Designing an antibody against a small helical bacterial protein

How does an antibody grip a surface where greasy side chains lie among charges of both signs? Covering the nonpolar patches sheds water favorably, but burying a nearby charge without a partner is costly. This is the problem posed by a mostly helical site on a helix-turn-helix conjugative transposon-like domain-containing protein from Paenibacillus sonchi.

The target sequence: METKNDTAAITDREFVELLHAAKQQQPEAILKIIGLFQEDIEAVSQRIRIPREDAVSHIVTELLKTHHE

The starting antibody Fv: VH: QVQLVQSGAEVKKPGASVKVSCKASGYTFTSYNMHWVRQAPGQGLEWMGETNGDGSETTYNEKFKGKATMTRDTSTSTAYMELSSLRSEDTAVYYCTILVISEFALAYWGQGTLVTVSS VL: DIVMTQTPLSLSVTPGQPASISCRSSQSVLLTRLITPLEWYLQKPGQSPKLLIYKVSNRFSGVPDRFSGSGSGTDFTLKISRVEAEDVGVYYCFQNVQPPLTFGQGTKLEIK

Modelled complex:
Amino acid sequence: METKNDTAAITDREFVELLHAAKQQQPEAILKIIGLFQEDIEAVSQRIRIPREDAVSHIVTELLKTHHE
Amino acid sequence: QVQLVQSGAEVKKPGASVKVSCKASGYTFTSYNMHWVRQAPGQGLEWMGETNGDGSETTYNEKFKGKATMTRDTSTSTAYMELSSLRSEDTAVYYCTILVISEFALAYWGQGTLVTVSS
Amino acid sequence: DIVMTQTPLSLSVTPGQPASISCRSSQSVLLTRLITPLEWYLQKPGQSPKLLIYKVSNRFSGVPDRFSGSGSGTDFTLKISRVEAEDVGVYYCFQNVQPPLTFGQGTKLEIK
Repeated sequence: METKNDTAAITDREFVELLHAAKQQQPEAILKIIGLFQEDIEAVSQRIRIPREDAVSHIVTELLKTHHE
Repeated sequence: QVQLVQSGAEVKKPGASVKVSCKASGYTFTSYNMHWVRQAPGQGLEWMGETNGDGSETTYNEKFKGKATMTRDTSTSTAYMELSSLRSEDTAVYYCTILVISEFALAYWGQGTLVTVSS
Repeated sequence: DIVMTQTPLSLSVTPGQPASISCRSSQSVLLTRLITPLEWYLQKPGQSPKLLIYKVSNRFSGVPDRFSGSGSGTDFTLKISRVEAEDVGVYYCFQNVQPPLTFGQGTKLEIK
């Protein structure tokens, strides 16, 4: 079975809390974000040639912007 | 406040070289990629290449490989682009601009440097 | 190489009227499912280009809300709801997905 909507059980609030924890450099939150957005992180890091850690930070920041009007 | 200040206009003869500078301020110089864009008189914009924030990688538009050399000096927060073996077709305004990661776009531009190549 | 094709190349508009500029890419400009780095720039006479719109539809800081961007896939549009005299210049779309990064040919907007 494809994993579509496996993360649908996570609420928007829980997802935002995960993003904030990752922004604060909490390792478990960072690993979860990497697991969810690995392809996006790789695409960003390759396009602008930055370290993977910096790409993760930018993806987290981008996601927080879309969840804060 | 982000600012990119380029060196002044240059008049050169065919076969000479020119080095355009772009001094950056208002941000951490190594955080953003520096791009160079040219505009020949009366023409559109053309991307020439980019150097990543720490200067470790430079990607050239194939059209300008061998013509342009992009470097940077992090101690002076200054990017450079050197054009070699100038020809009249190299007459253009040359812009430096930075990719700002939050917008993922070329958000700030230098004022441009006119390079005129004439005999 | 990704070719960016703008239409029209020239546009003459009465002040207060809307304007619309189309940009079509020769292939997808999707970098990620989160990021489509399709941008619009305005170059006013005698000035450097300035960022108007990033990631298809986001206005850059200080850009008036009469400017809006839209589109998906390979077809993108910049709209100005009410053209003002200060909007005169050349508008460029730009793909920031893969080198060589490429601009459209530009659309010159003039006041009629």

Residues labelled HC (heavy chain) or LC (light chain) belong to the antibody, and all others to the target. Numbering is sequential along each chain. Every structure and outcome here is an in silico prediction, not a measurement.

At the outset, HC loops meet Arg47, Ile48, Arg49 and His58, while LC loops lie along the helices from Asp40 to Arg47 and from Ile59 to Leu63. Each step is compared with the reference, the best design so far.

Step 1. What happens with HC F104I and LC P99W, one in each CDR3?

Result: The pair outperforms the start in silico and becomes the reference. HC Phe104 lay against Arg47 and Ile48, whereas the smaller isoleucine touches Ile48 and His58. LC Pro99 had no lasting contact, but tryptophan reaches Arg47 and Arg49, plausibly because a broad ring suits arginine's flat charged group. HC Asn33 also gains a hydrogen bond to the Arg49 backbone. Neither edit can be credited alone.

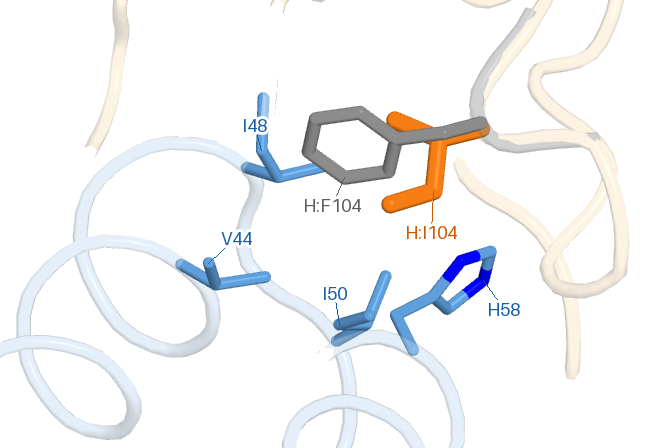
HC F104I near Val44, Ile48, Ile50 and His58, with the old binder laid onto the new pose; the old side chain is gray, the new one orange and target residues blue. The close-ups each come from a single predicted structure, whose polar contacts are dashed; the description keeps to bonds found in a majority of the models.

Step 2. Do HC E103I and LC V97A, also in the CDR3 loops, make a difference?

Result: They are predicted to be harmless but no help, so the reference stays. HC position 103 only grazes His58 as either residue. LC Ala97 loses the backbone hydrogen bond that valine made to Arg47, at no apparent cost.

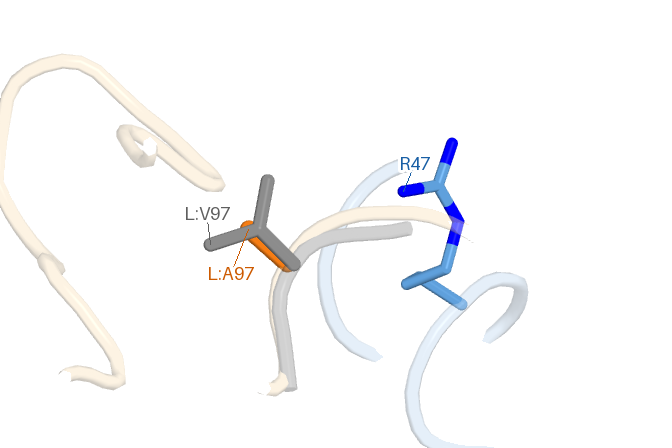
LC V97A beside Arg47.

Step 3. What about the polar edits HC I104N and LC Q98D?

Result: They are expected to reduce affinity sharply, and the complex can no longer be modelled reliably. LC Gln98 merely brushed Arg47, so the likelier cause is replacing HC Ile104 with an amide poorly suited to covering Ile48.

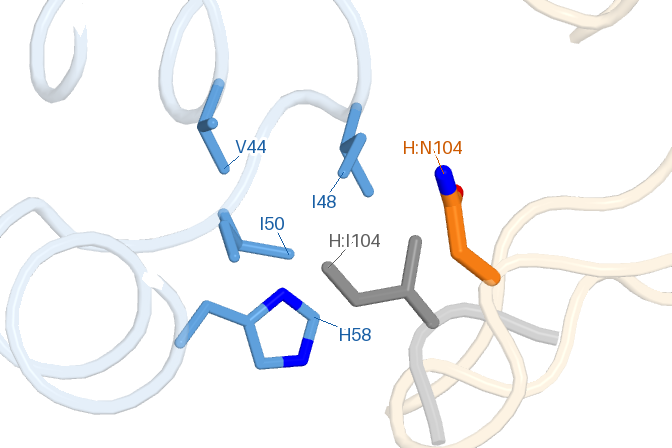
HC I104N near Ile48 and His58.

Step 4. How does the design respond to HC T59Q with LC L31I, T32I and N58D?

Result: It underperforms badly in silico. HC position 59 loses its hydrogen bond to Arg49, and LC position 31 trades Arg47 for Ala43. LC Ile32 spreads from Asp40 onto Glu39 and Ala43, while LC Asp58 turns a hydrogen bond with Lys65 into a salt bridge, close to the like-charged Glu62. The lost arginine contacts may outweigh these gains.

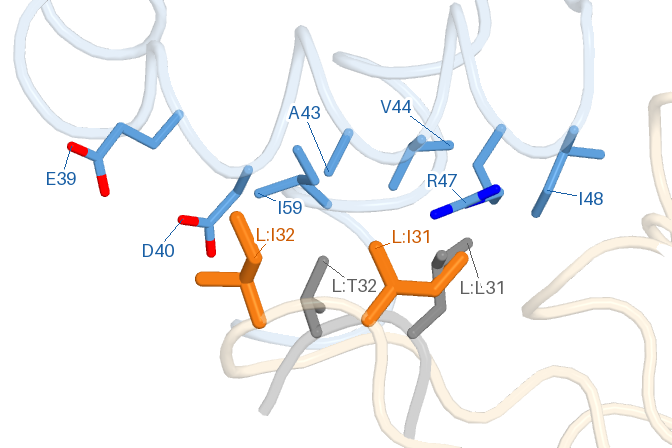
LC L31I and T32I near Asp40, Ala43, Val44 and Arg47.

Step 5. Suppose we combine HC T58I and I104D with LC T32D and L34V?

Result: The set is predicted to be very harmful, leaving no trustworthy binding geometry. One new carboxylate replaces the isoleucine covering Ile48, and another replaces the threonine against Asp40. Valine also shortens LC Leu34, which reached Phe37, Ile59 and Leu63. Any of these could contribute; HC Thr58 was only peripheral.

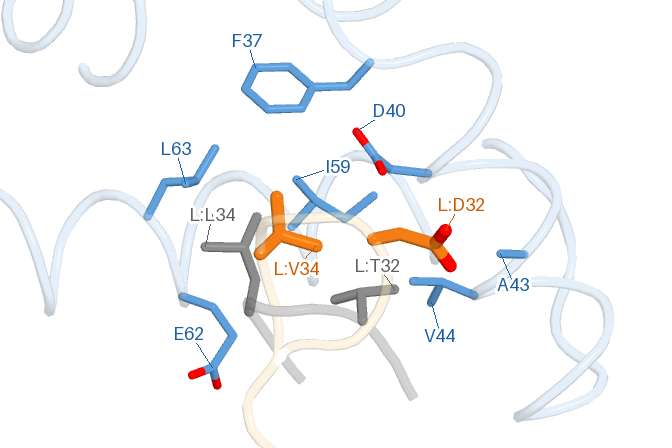
LC L34V and T32D near Phe37, Asp40, Ile59 and Leu63.

Step 6. What do HC S102Q and I104L do in CDR-H3?

Result: Predicted affinity is essentially unchanged, and the reference stands. HC Leu104 keeps Ile48 and His58 and adds Ile50, while HC position 102 still just skims His58. Leucine appears to be a fair substitute for isoleucine here.

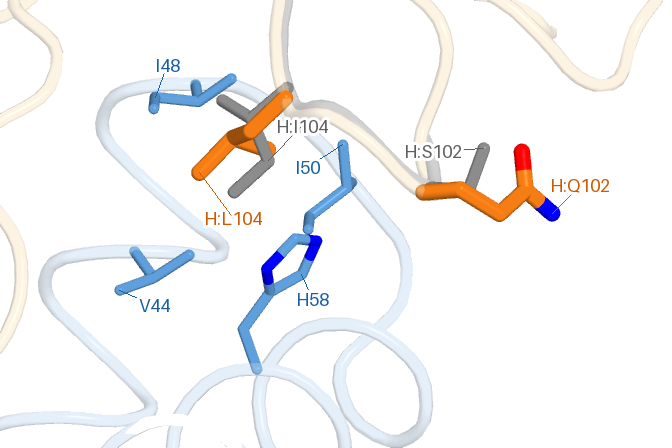
HC I104L and S102Q near Ile48, Ile50 and His58.

Step 7. And HC T58A in CDR-H2 with HC L99F in CDR-H3?

Result: A large drop in affinity is expected. HC position 58 stays marginal, and HC Phe99 touches Ile48 as leucine did. However, HC Asn33 loses its bond to the Arg49 backbone, and HC Asn52 and Glu57 stop resting against that arginine. Perhaps the bulkier ring nudges the target's loop away.

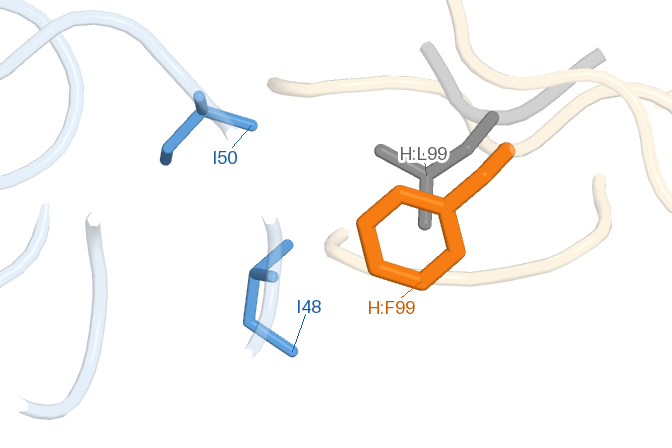
HC L99F near Ile48 and Ile50.

Step 8. What if aspartate goes in through HC E50D and L99D and LC T32D and L101D?

Result: The combination is predicted to be harmful. HC Asp50 and LC Asp101 form salt bridges with Arg49 and Arg47, respectively. Yet HC Asp99 largely gives up Ile48, LC Asp32 faces the like charge of Asp40, and HC Asn33 again loses the Arg49 backbone. Exposed salt bridges compete with water and probably cannot repay such costs.

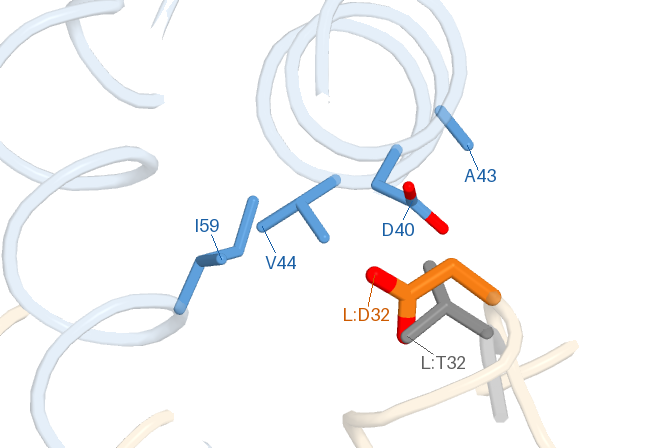
LC T32D near Asp40, Ala43 and Val44.

Step 9. Where do HC I104F and LC I35L, N58D and W99P take us?

Result: The design underperforms the reference in silico. Step 1 is reversed, so the tryptophan's arginine contacts vanish and HC position 104 swaps His58 for Arg47. HC Asn33 and Thr59 lose their hydrogen bonds to Arg49. LC Leu35 loosens contact with His58, and LC Asp58 finds no steady partner. This supports step 1, though the extra edits blur the comparison.

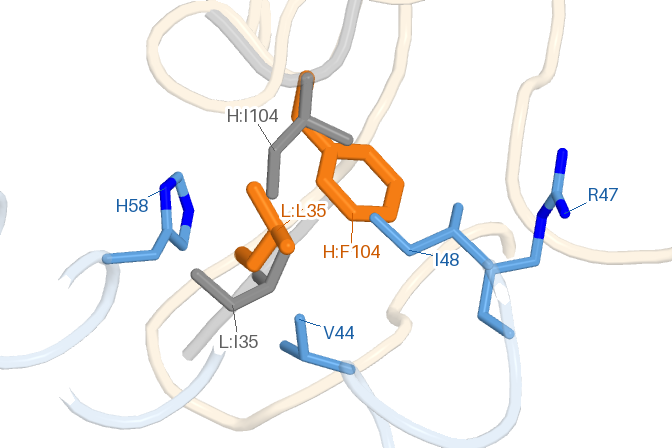
HC I104F and LC I35L near Arg47, Ile48 and His58, with the old binder laid onto the new pose.

Step 10. How do HC I104M and LC L31F, I35M and W99Y fare, all largely nonpolar exchanges?

Result: They are predicted to be severely harmful, and no dependable pose emerges. The replaced residues together covered Val44, Arg47, Ile48, Arg49 and His58. Shape probably matters here as well as greasiness, but no single edit can be blamed.

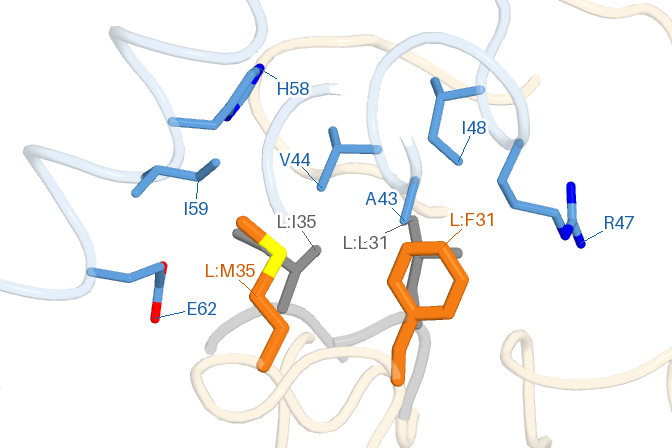
LC L31F and I35M near Val44, Arg47, Ile48 and His58.

Step 11. What follows from HC E57V in CDR-H2 together with HC I104L?

Result: The pair is predicted to be harmless, without displacing the reference. HC Leu104 behaves as in step 6. HC Val57 still leans on Arg49 but cannot form glutamate's salt bridge, which suggests that this charge pair is dispensable.

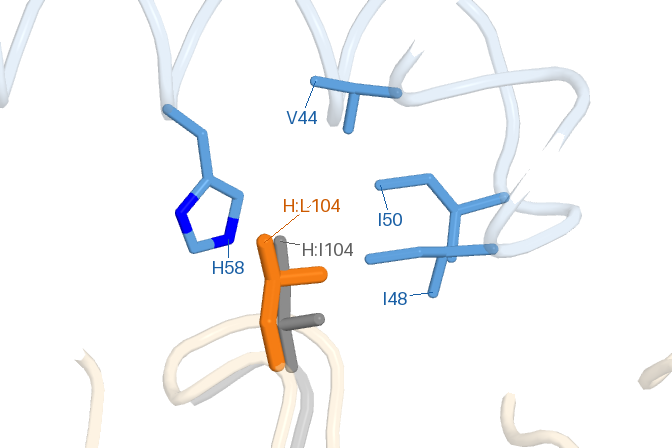
HC I104L near Ile48, Ile50 and His58.

Step 12. What of HC T59W in CDR-H2 and LC L31S in CDR-L1?

Result: Affinity is expected to fall steeply, and the docking becomes uncertain. A bulky ring replaces the threonine bonded to Arg49, and little serine replaces the leucine spanning Val44, Arg47 and Ile48. Both positions also changed in step 4, so their effects remain entangled.

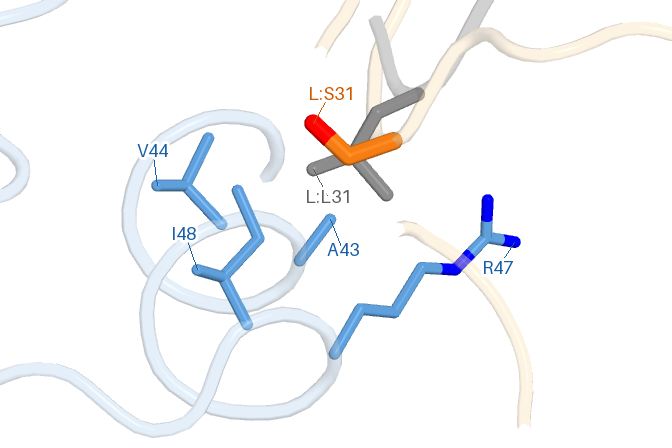
LC L31S near Val44, Arg47 and Ile48.

Step 13. How about HC N33A in CDR-H1 with HC I101N in CDR-H3?

Result: These edits underperform in silico. HC Asn101 keeps isoleucine's contacts with Ile50, Asp54 and His58, and adds a hydrogen bond to Asp54. Alanine, however, cannot make HC Asn33's hydrogen bonds to the Ile48 and Arg49 backbone, the more likely source of the loss.

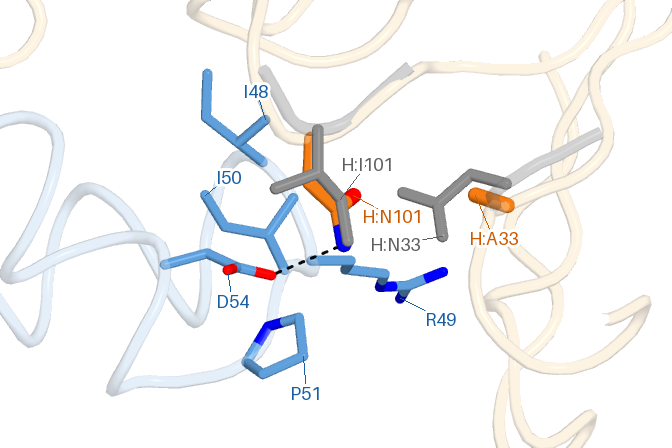
HC I101N and N33A near Ile48, Arg49, Ile50 and Asp54.

Step 14. What comes of HC I101R with LC T32P, L34Q and V97A?

Result: The set is expected to enhance affinity and becomes the reference. HC Arg101 keeps the earlier contacts, reaches Pro51 and forms a salt bridge with Asp54; its long stem and charged tip suit this mixed patch. LC Pro32 extends from Asp40 to Ala43 and Val44. LC Gln34 gives up Phe37, Ile59 and Leu63, while LC Ala97 here retains the backbone bond to Arg47. The arginine and proline are plausible contributors, though neither is tested alone.

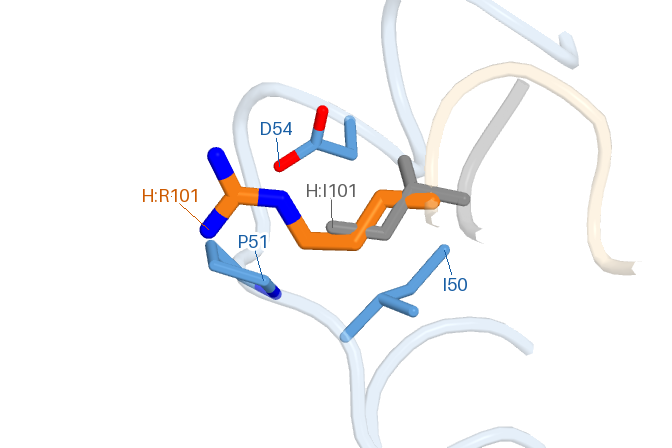
HC I101R near Ile50, Pro51 and Asp54.

Step 15. What is the effect of LC K55Y in CDR-L2 and LC L101A in CDR-L3?

Result: They are predicted to be harmful. LC Tyr55 preserves lysine's hydrogen bond and packing with His58, but not its salt bridge to Glu62. LC Leu101 had hardly engaged Arg47, so the missing positive charge is the likelier cause, even though HC Glu50 now pairs with Arg47.

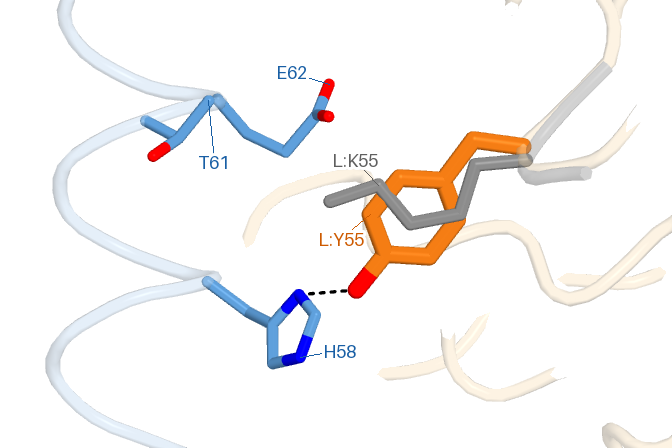
LC K55Y near His58, Thr61 and Glu62.

Step 16. How do LC P37L in CDR-L1 and LC N58D in CDR-L2 perform?

Result: The pair is predicted to be helpful and is carried forward. LC Leu37 reaches Ile48, which proline did not steadily touch. LC Asp58 turns a faint contact with Lys65 into a salt bridge, despite nearby Glu62. Elsewhere, HC Glu50 pairs with Arg47 and LC Gln34 hydrogen bonds to Asp40. Since N58D also appears in losing steps 4 and 9, its own value is uncertain.

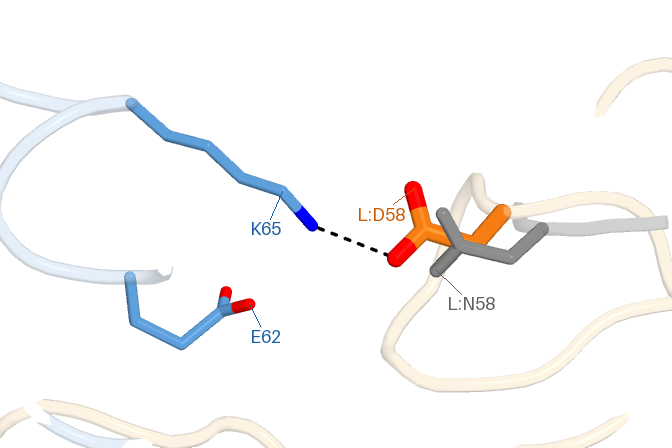
LC N58D near Glu62 and Lys65.

This design is the overall best, far outperforming the start in silico with a confidently modelled interface. It carries HC I101R and F104I, and LC T32P, L34Q, P37L, N58D, V97A and P99W.

Its sequence: VH: QVQLVQSGAEVKKPGASVKVSCKASGYTFTSYNMHWVRQAPGQGLEWMGETNGDGSETTYNEKFKGKATMTRDTSTSTAYMELSSLRSEDTAVYYCTILVRSEIALAYWGQGTLVTVSS VL: DIVMTQTPLSLSVTPGQPASISCRSSQSVLLPRQITLLEWYLQKPGQSPKLLIYKVSDRFSGVPDRFSGSGSGTDFTLKISRVEAEDVGVYYCFQNAQWPLTFGQGTKLEIK

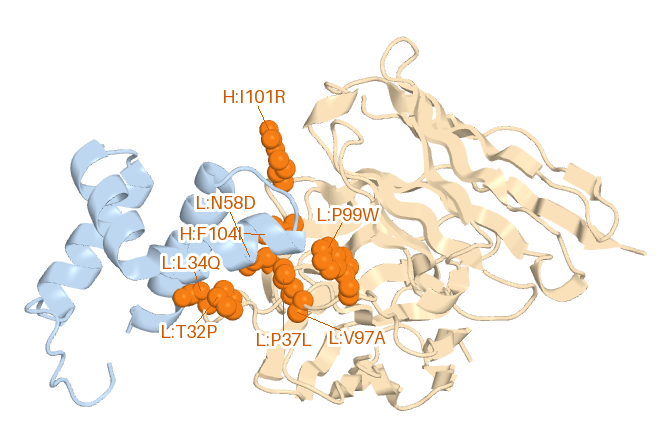
The whole final complex, with the target pale blue, the binder pale orange and side chains that differ from the start as orange spheres.

So what does this target want? The predictions favor aliphatic cover for Ile48, from leucines at HC 99, LC 31 and LC 37 and isoleucine or leucine at HC 104. They favor holding Arg47 and Arg49 with tryptophan at LC 99, alongside hydrogen bonds from HC Asn33 and Thr59. Around this core, the favored design places positive side chains against the acids: HC Arg101 at Asp54, LC Lys55 at Glu62 and LC Arg33 at Asp40, with compact LC Pro32 against the same helix.

Although the edits always come in groups, the predictions argue against polar or acidic residues at HC 99 and 104, extra bulk at HC 99, an acid facing Asp40, and replacing LC Leu31. They also disfavor gaining a salt bridge at the expense of the packing and backbone hydrogen bonds around Ile48 and Arg49.